# Tracing side-chain changes in a minibinder against a DUF3800 domain-containing protein

The target was a DUF3800 domain-containing protein from Actinomycetes.

Target sequence: MFTAWIDESQSNARLDPGTYMLSAAIIEDSAVDVARAAMRTLLLPGQRKVHWRDEGRHELIVTTIAGLDVEHLVAVRCAPEAAARPERQRRLCLDRLLPELVALGVTSAILESRGRKDDQRDIDALNFIRRRRLIDGDLRIDHVGGPADPLLWIPDACCGAVTQYRCGNSTHFDQLRPTLTFIDVDG

Starting binder sequence: RRREFAERVEMYLRFLGRLLKKAVKLGGPDPRVRRRAKFAKRIVADFVRKAEDYGGDDYDGFAAFSRFLKLLARLIRFFARLFRRLRRR

Every structure and outcome here came from computational prediction, not from measurement.

## 1. Tyr12His and Lys22Val

Let's begin on the binder's first helix, with Tyr12His and Lys22Val. Tyr12 lay against the target's Glu100 and Leu104, hydrogen-bonding to the glutamate, while Lys22 made a salt bridge to target Glu28 and a hydrogen bond to Ser30.

The variant came out behind in the prediction, so the starting design remained the incumbent, our best so far. No reliable binding arrangement emerged. Histidine has less reach than tyrosine and valine has no charge, so either could have been responsible.

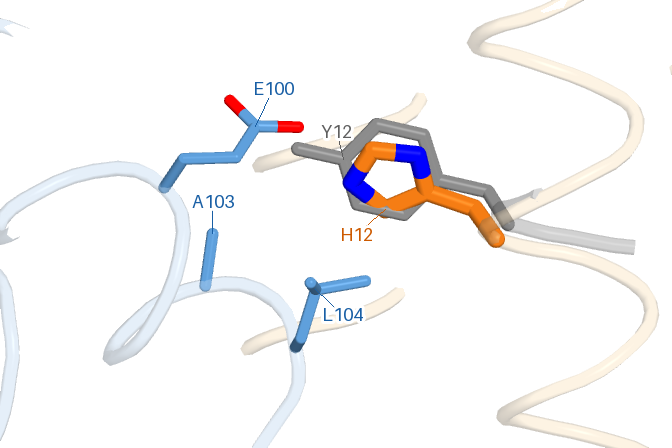
Tyr12His, with the old side chain gray, the new one orange, and target Glu100, Ala103 and Leu104 blue. Only one of the repeated predictions is pictured each time, with dashes for its possible hydrogen bonds; the discussion ignores those that don't recur across predictions.

## 2. Met11Phe and Tyr12Asn

Next, Met11Phe was paired with Tyr12Asn. Met11 rested on the target's Leu73, Leu104 and Thr181, beside the tyrosine that reached Glu100.

Predicted affinity fell, and the binder's placement was uncertain. A rigid ring may have fitted less well than flexible methionine, or asparagine may have been too short.

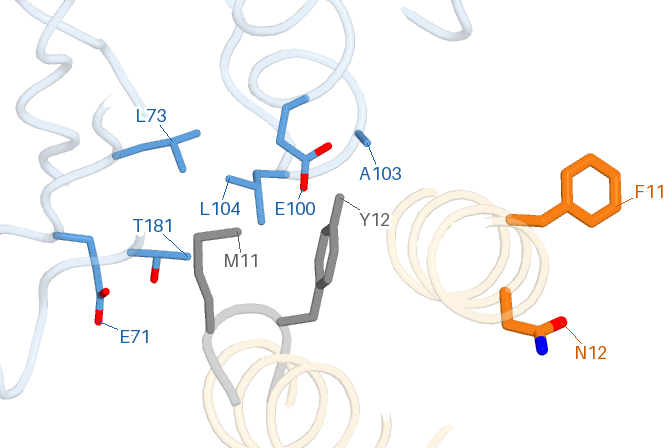
Met11Phe and Tyr12Asn, overlaid on the incumbent's pose, near target Leu73, Glu100, Leu104 and Thr181.

## 3. Met11Val and Tyr12Lys

Met11Val and Tyr12Lys replaced the same two residues, both of which touched target Leu104.

This was a poorer predicted binder, with no dependable pose. You might have expected lysine to suit target Glu100, but any attraction perhaps could not repay losing the ring and the methionine's reach.

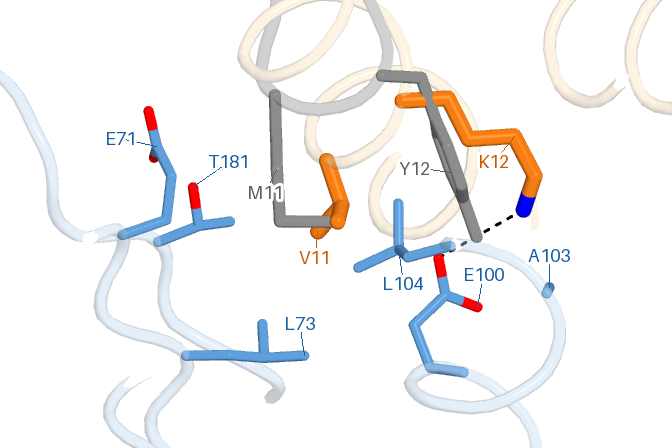
Met11Val and Tyr12Lys near target Leu73, Glu100, Leu104 and Thr181.

## 4. Glu7Ile and Arg81Gln

Now to the edges, with Glu7Ile and Arg81Gln. Glu7 only grazed target Thr181, and Arg81 brushed target Asp136.

The pair came out behind in the prediction, and the binder could not be placed with confidence. Such faint contacts did not explain the loss.

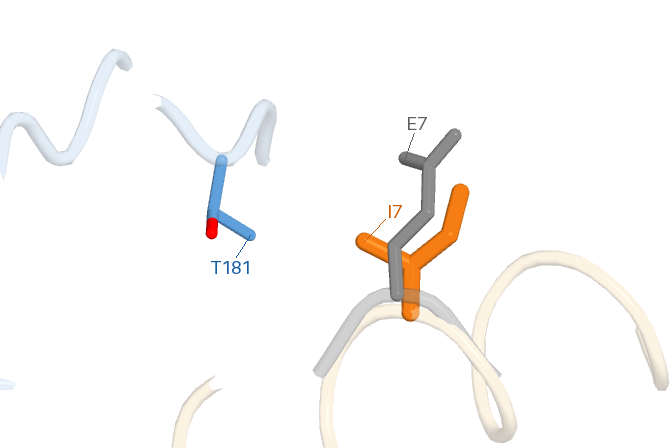
Glu7Ile beside target Thr181.

## 5. Phe15Met and Arg18Lys

This trial combined Phe15Met with Arg18Lys. Phe15 sat among the target's Phe2, Ile26, Glu71 and Leu104. Arg18 leaned on target Phe2 and Glu71 and formed salt bridges with Asp69 and Glu71.

Predicted affinity rose, and the variant became the incumbent. Met15 kept all of those neighbours but Ile26, and Lys18 kept both bridges without the packing. Elsewhere, binder Arg14 gained a hydrogen bond to the backbone of target Pro178, and binder Lys22 a bridge to Asp69. Some packing was lost at binder Met11, Ile76 and Arg77, and binder Glu4 came close to target Asp184. Slimmer side chains may have let the helix settle differently, though neither change could be credited alone.

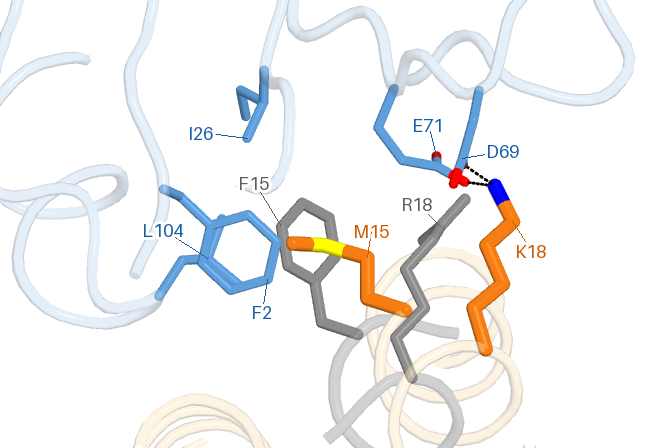
Phe15Met and Arg18Lys among target Phe2, Ile26, Asp69, Glu71 and Leu104.

## 6. Leu16Phe and Lys22Val

On that background came Leu16Phe and Lys22Val. Leu16 had no consistent target contact, while Lys22 now bridged the target's Glu28 and Asp69.

Predicted affinity fell sharply, leaving no trustworthy pose. Removing a charge between two acids was a plausible cause, although phenylalanine might also have disturbed the binder's own packing.

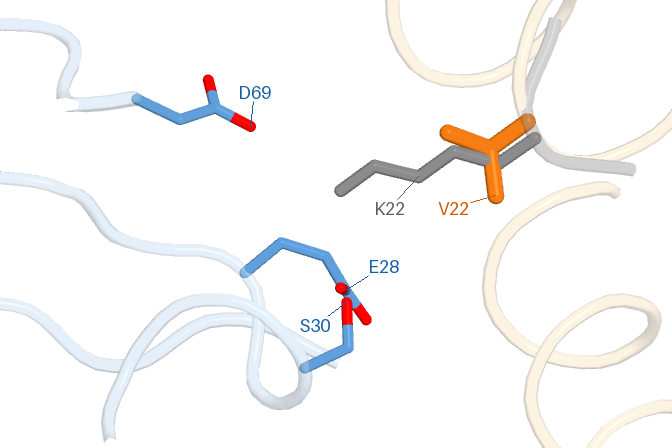
Lys22Val, overlaid on the incumbent's pose, near target Glu28, Ser30 and Asp69.

## 7. Tyr12His and Phe79His

Here Tyr12His accompanied Phe79His. Tyr12 still engaged target Glu100 and Leu104, whereas Phe79, on the third helix, had no regular partner on the target.

The result was a far poorer predicted binder of uncertain placement. The tyrosine's contacts may have been missed, or a polar residue at position 79 may have loosened the binder's fold.

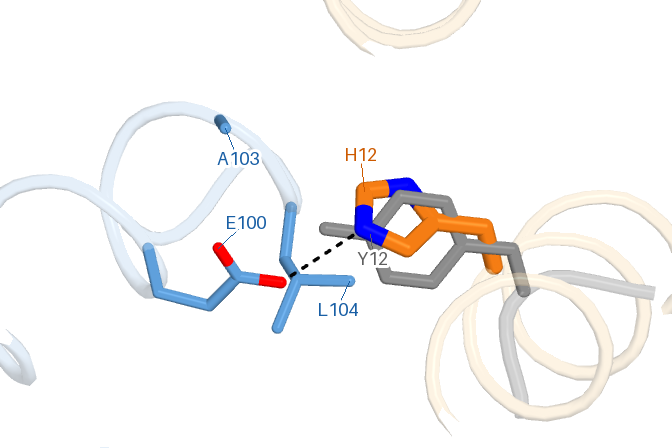
Tyr12His near target Glu100, Ala103 and Leu104.

## 8. Lys22Val and Lys41Arg

Lys22Val was then paired with Lys41Arg. Lys22 held target Glu28 and Asp69, and Lys41, on the second helix, made no lasting target contact.

The variant came out far behind in the prediction, without a settled pose. Since Lys41Arg conserved the charge, suspicion fell mainly on the loss of Lys22's salt bridges.

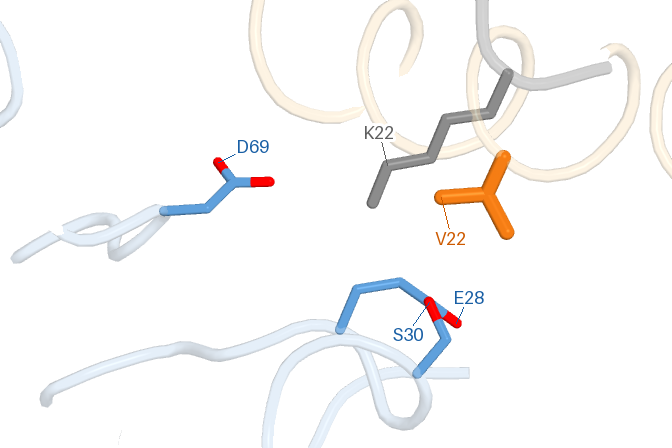
Lys22Val near target Glu28, Ser30 and Asp69.

## 9. Glu4Arg and Phe83Leu

Consider Glu4Arg with Phe83Leu. Glu4 had mixed company on the target: a salt bridge with Arg96 and a like charge in Asp184. Phe83 lay against target Glu28 and Ser30.

Predicted affinity rose greatly, and both changes entered the incumbent. Arg4 rested against Asp184 and formed a salt bridge with it, while Leu83 only skimmed Glu28. Binder Ile76 regained target Leu104, and binder Arg87 gained a hydrogen bond to Ser30. Turning repulsion into attraction was the likeliest explanation, but the smaller leucine may also have helped the third helix settle.

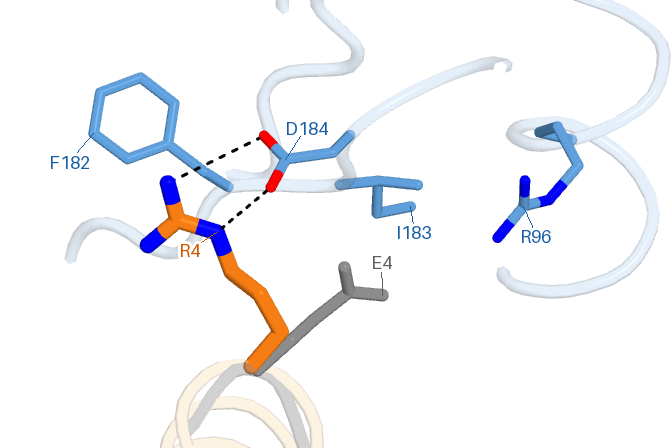
Glu4Arg with target Arg96, Phe182, Ile183 and Asp184.

## 10. Glu7Tyr and Arg14Pro

The next changes were Glu7Tyr and Arg14Pro. Glu7 lightly touched target Arg177 and Thr181. Arg14 bridged target Glu71 and hydrogen-bonded to the Pro178 backbone.

This made a much poorer predicted binder, with no convincing pose. Proline could supply neither of arginine's interactions and tends to break helices, making it the more probable cause.

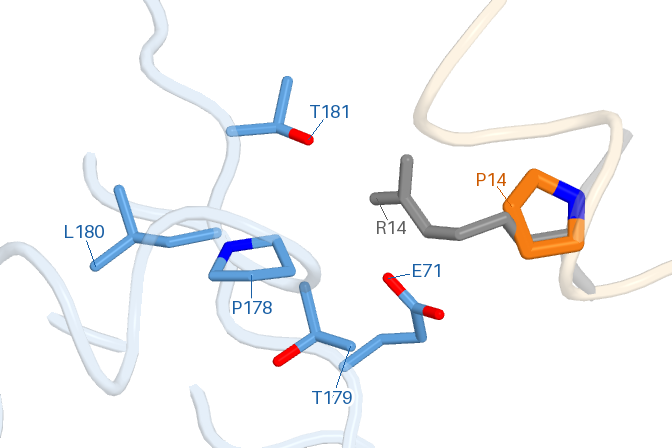
Arg14Pro, overlaid on the incumbent's pose, near target Glu71, Pro178 and Thr181.

## 11. Val9Leu and Lys25Arg

Val9Leu and Lys25Arg altered two first-helix residues, neither in sustained contact with the target.

Predicted affinity stayed about level, and the incumbent was retained. The new residues did not engage the target either, and the binder apparently accommodated both conservative changes.

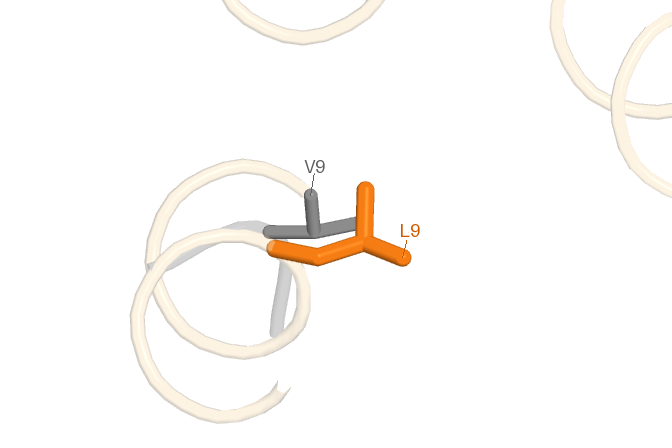
Val9Leu, with no target residue near enough to be drawn.

## 12. Leu13Ile and Leu19His

Then came Leu13Ile and Leu19His. Leu13 had no stable target contact, while Leu19 rested on target Phe2.

The variant finished behind in the prediction. Ile13 stayed off the target, and His19 still met Phe2. Packing shifted nearby, with some gains, but binder Arg14 lost its bond to target Pro178, and binder Lys22 its bridge to Asp69. Those losses, or a more polar neighbour for Phe2, may have accounted for the decline.

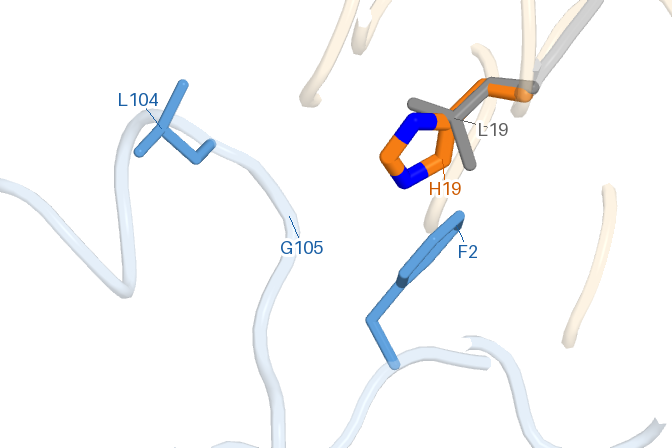
Leu19His, with the old binder overlaid on the new pose, near target Phe2, Leu104 and Gly105.

## 13. Arg14Leu and Leu83Tyr

This trial joined Arg14Leu to Leu83Tyr. Arg14 linked the target's Glu71 and Pro178, and Leu83 just reached target Glu28.

Predicted affinity dropped steeply, and the binding arrangement was unresolved. Leucine suits helices, which suggested that position 14 needed arginine's polar interactions, though restoring a ring at position 83 could also have hurt.

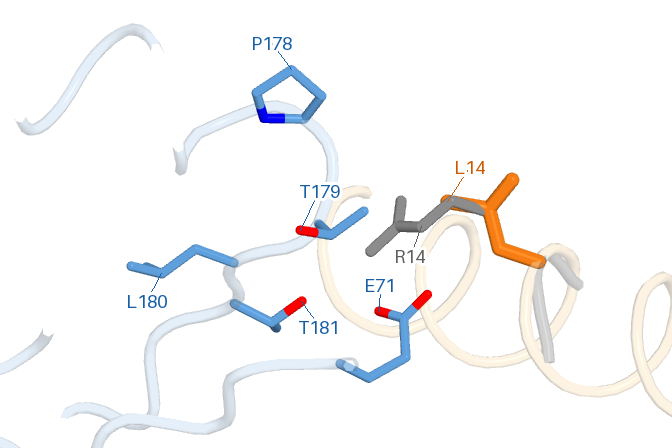
Arg14Leu, overlaid on the incumbent's pose, near target Glu71 and Pro178.

## 14. Arg14Tyr and Lys22Arg

Arg14Tyr and Lys22Arg replaced two salt-bridging residues, the first paired with target Glu71, the second with target Glu28 and Asp69.

The prediction put this variant far behind and gave it no reliable pose. Position 22 kept its charge while position 14 lost its own, pointing again towards Arg14, although the bulkier Arg22 might have fitted poorly.

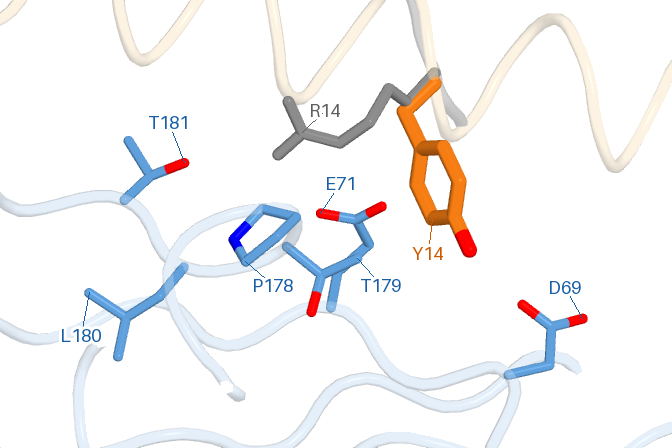
Arg14Tyr, overlaid on the incumbent's pose, near target Asp69, Glu71 and Pro178.

## 15. Arg8Thr and Ala73Tyr

Now take Arg8Thr and Ala73Tyr. Arg8 formed a salt bridge with target Glu100, and Ala73 made glancing contact with target Ala103.

A far poorer predicted binder resulted, its position in doubt. Threonine could not keep the bridge, and tyrosine may have been too large for alanine's space.

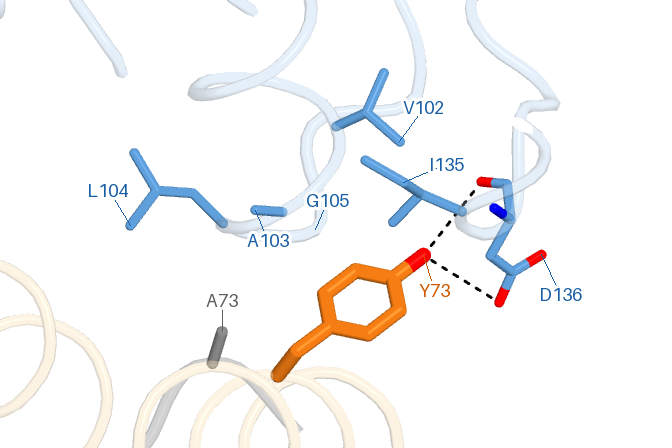
Ala73Tyr near target Val102, Ala103, Ile135 and Asp136.

## 16. Tyr12Gly and Ala80Trp

Tyr12Gly arrived with Ala80Trp. Tyr12 contacted target Glu100 and Leu104, while Ala80 nestled against target Met1 and Phe2.

Predicted affinity fell a long way, and no clear pose emerged. Glycine removed the side chain and may have weakened the helix, while tryptophan probably crowded a close approach.

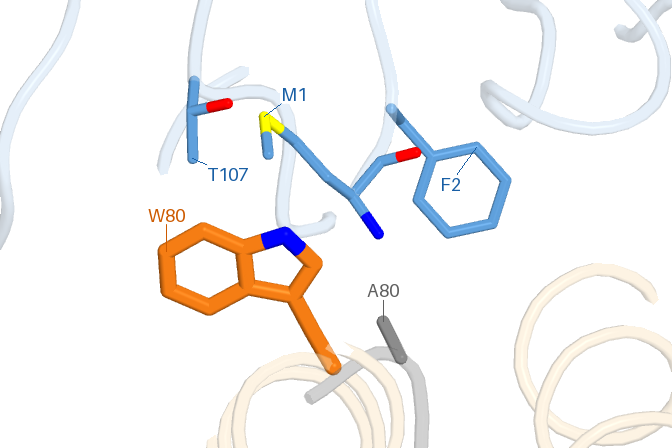
Ala80Trp beside target Met1, Phe2 and Thr107.

## 17. Arg4Leu and Lys18Phe

Arg4Leu and Lys18Phe exchanged charges for hydrophobic groups. Arg4 had paired with target Asp184, and Lys18 with target Asp69 and Glu71.

The variant came out behind in the prediction. Leu4 found no steady partner, and Phe18 lay against target Glu28 and Asp69, while binder Lys22 lost its bonds to both and to Ser30. The ring may have displaced that lysine, and a new bridge from binder Arg87 to target Asp29 apparently did not make up for the losses.

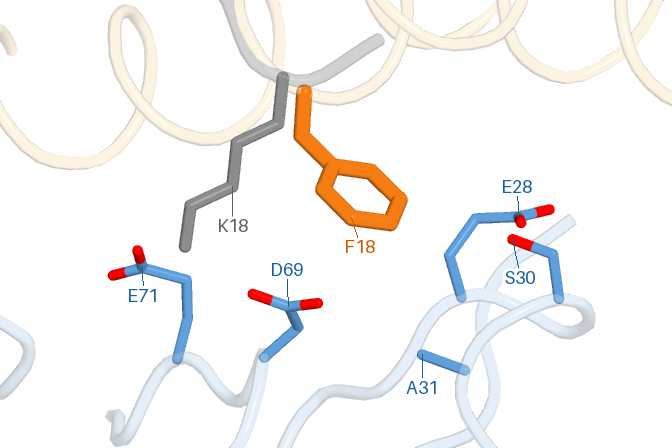
Lys18Phe among target Glu28, Ser30, Asp69 and Glu71.

## What the predictions favored

The best design was the incumbent from trial 9, carrying Glu4Arg, Phe15Met, Arg18Lys and Phe83Leu. It was a far better predicted binder than the start, with a confidently modelled interface.

Final binder sequence: RRRRFAERVEMYLRMLGKLLKKAVKLGGPDPRVRRRAKFAKRIVADFVRKAEDYGGDDYDGFAAFSRFLKLLARLIRFFARLLRRLRRR

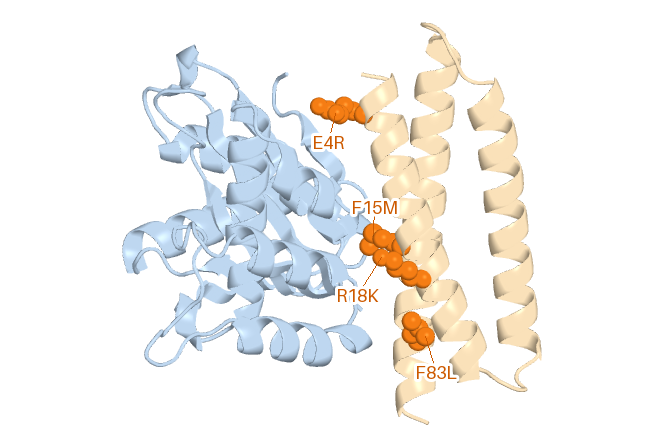
The final complex, with the target pale blue, the binder pale orange and the changed side chains as orange spheres.

So what did this target want? The predictions favored a line of positive side chains along the binder's first helix, each facing target acids: Arg4 to Asp184, Arg8 to Glu100, Arg14 to Glu71, Lys18 to Asp69 and Glu71, and Lys22 to Glu28 and Asp69.

Alongside them, binder Met11, Met15, Leu19 and Ile76 covered a hydrophobic patch formed by target Phe2, Leu73 and Leu104, and binder Tyr12 supplied both a ring and a hydrogen bond. On the binder's third helix, the favored design kept alanine at 73 and 80 and leucine at 83, with Arg77 bonding to the backbone of target Ala103 and Arg87 reaching target Glu28 and Ser30.

Because changes came in pairs, each single-position preference remained an inference. With that caution, the predictions argued against neutralizing the first helix's salt bridges, replacing Tyr12, putting proline or glycine within that helix, and adding large rings where the third helix approached the target.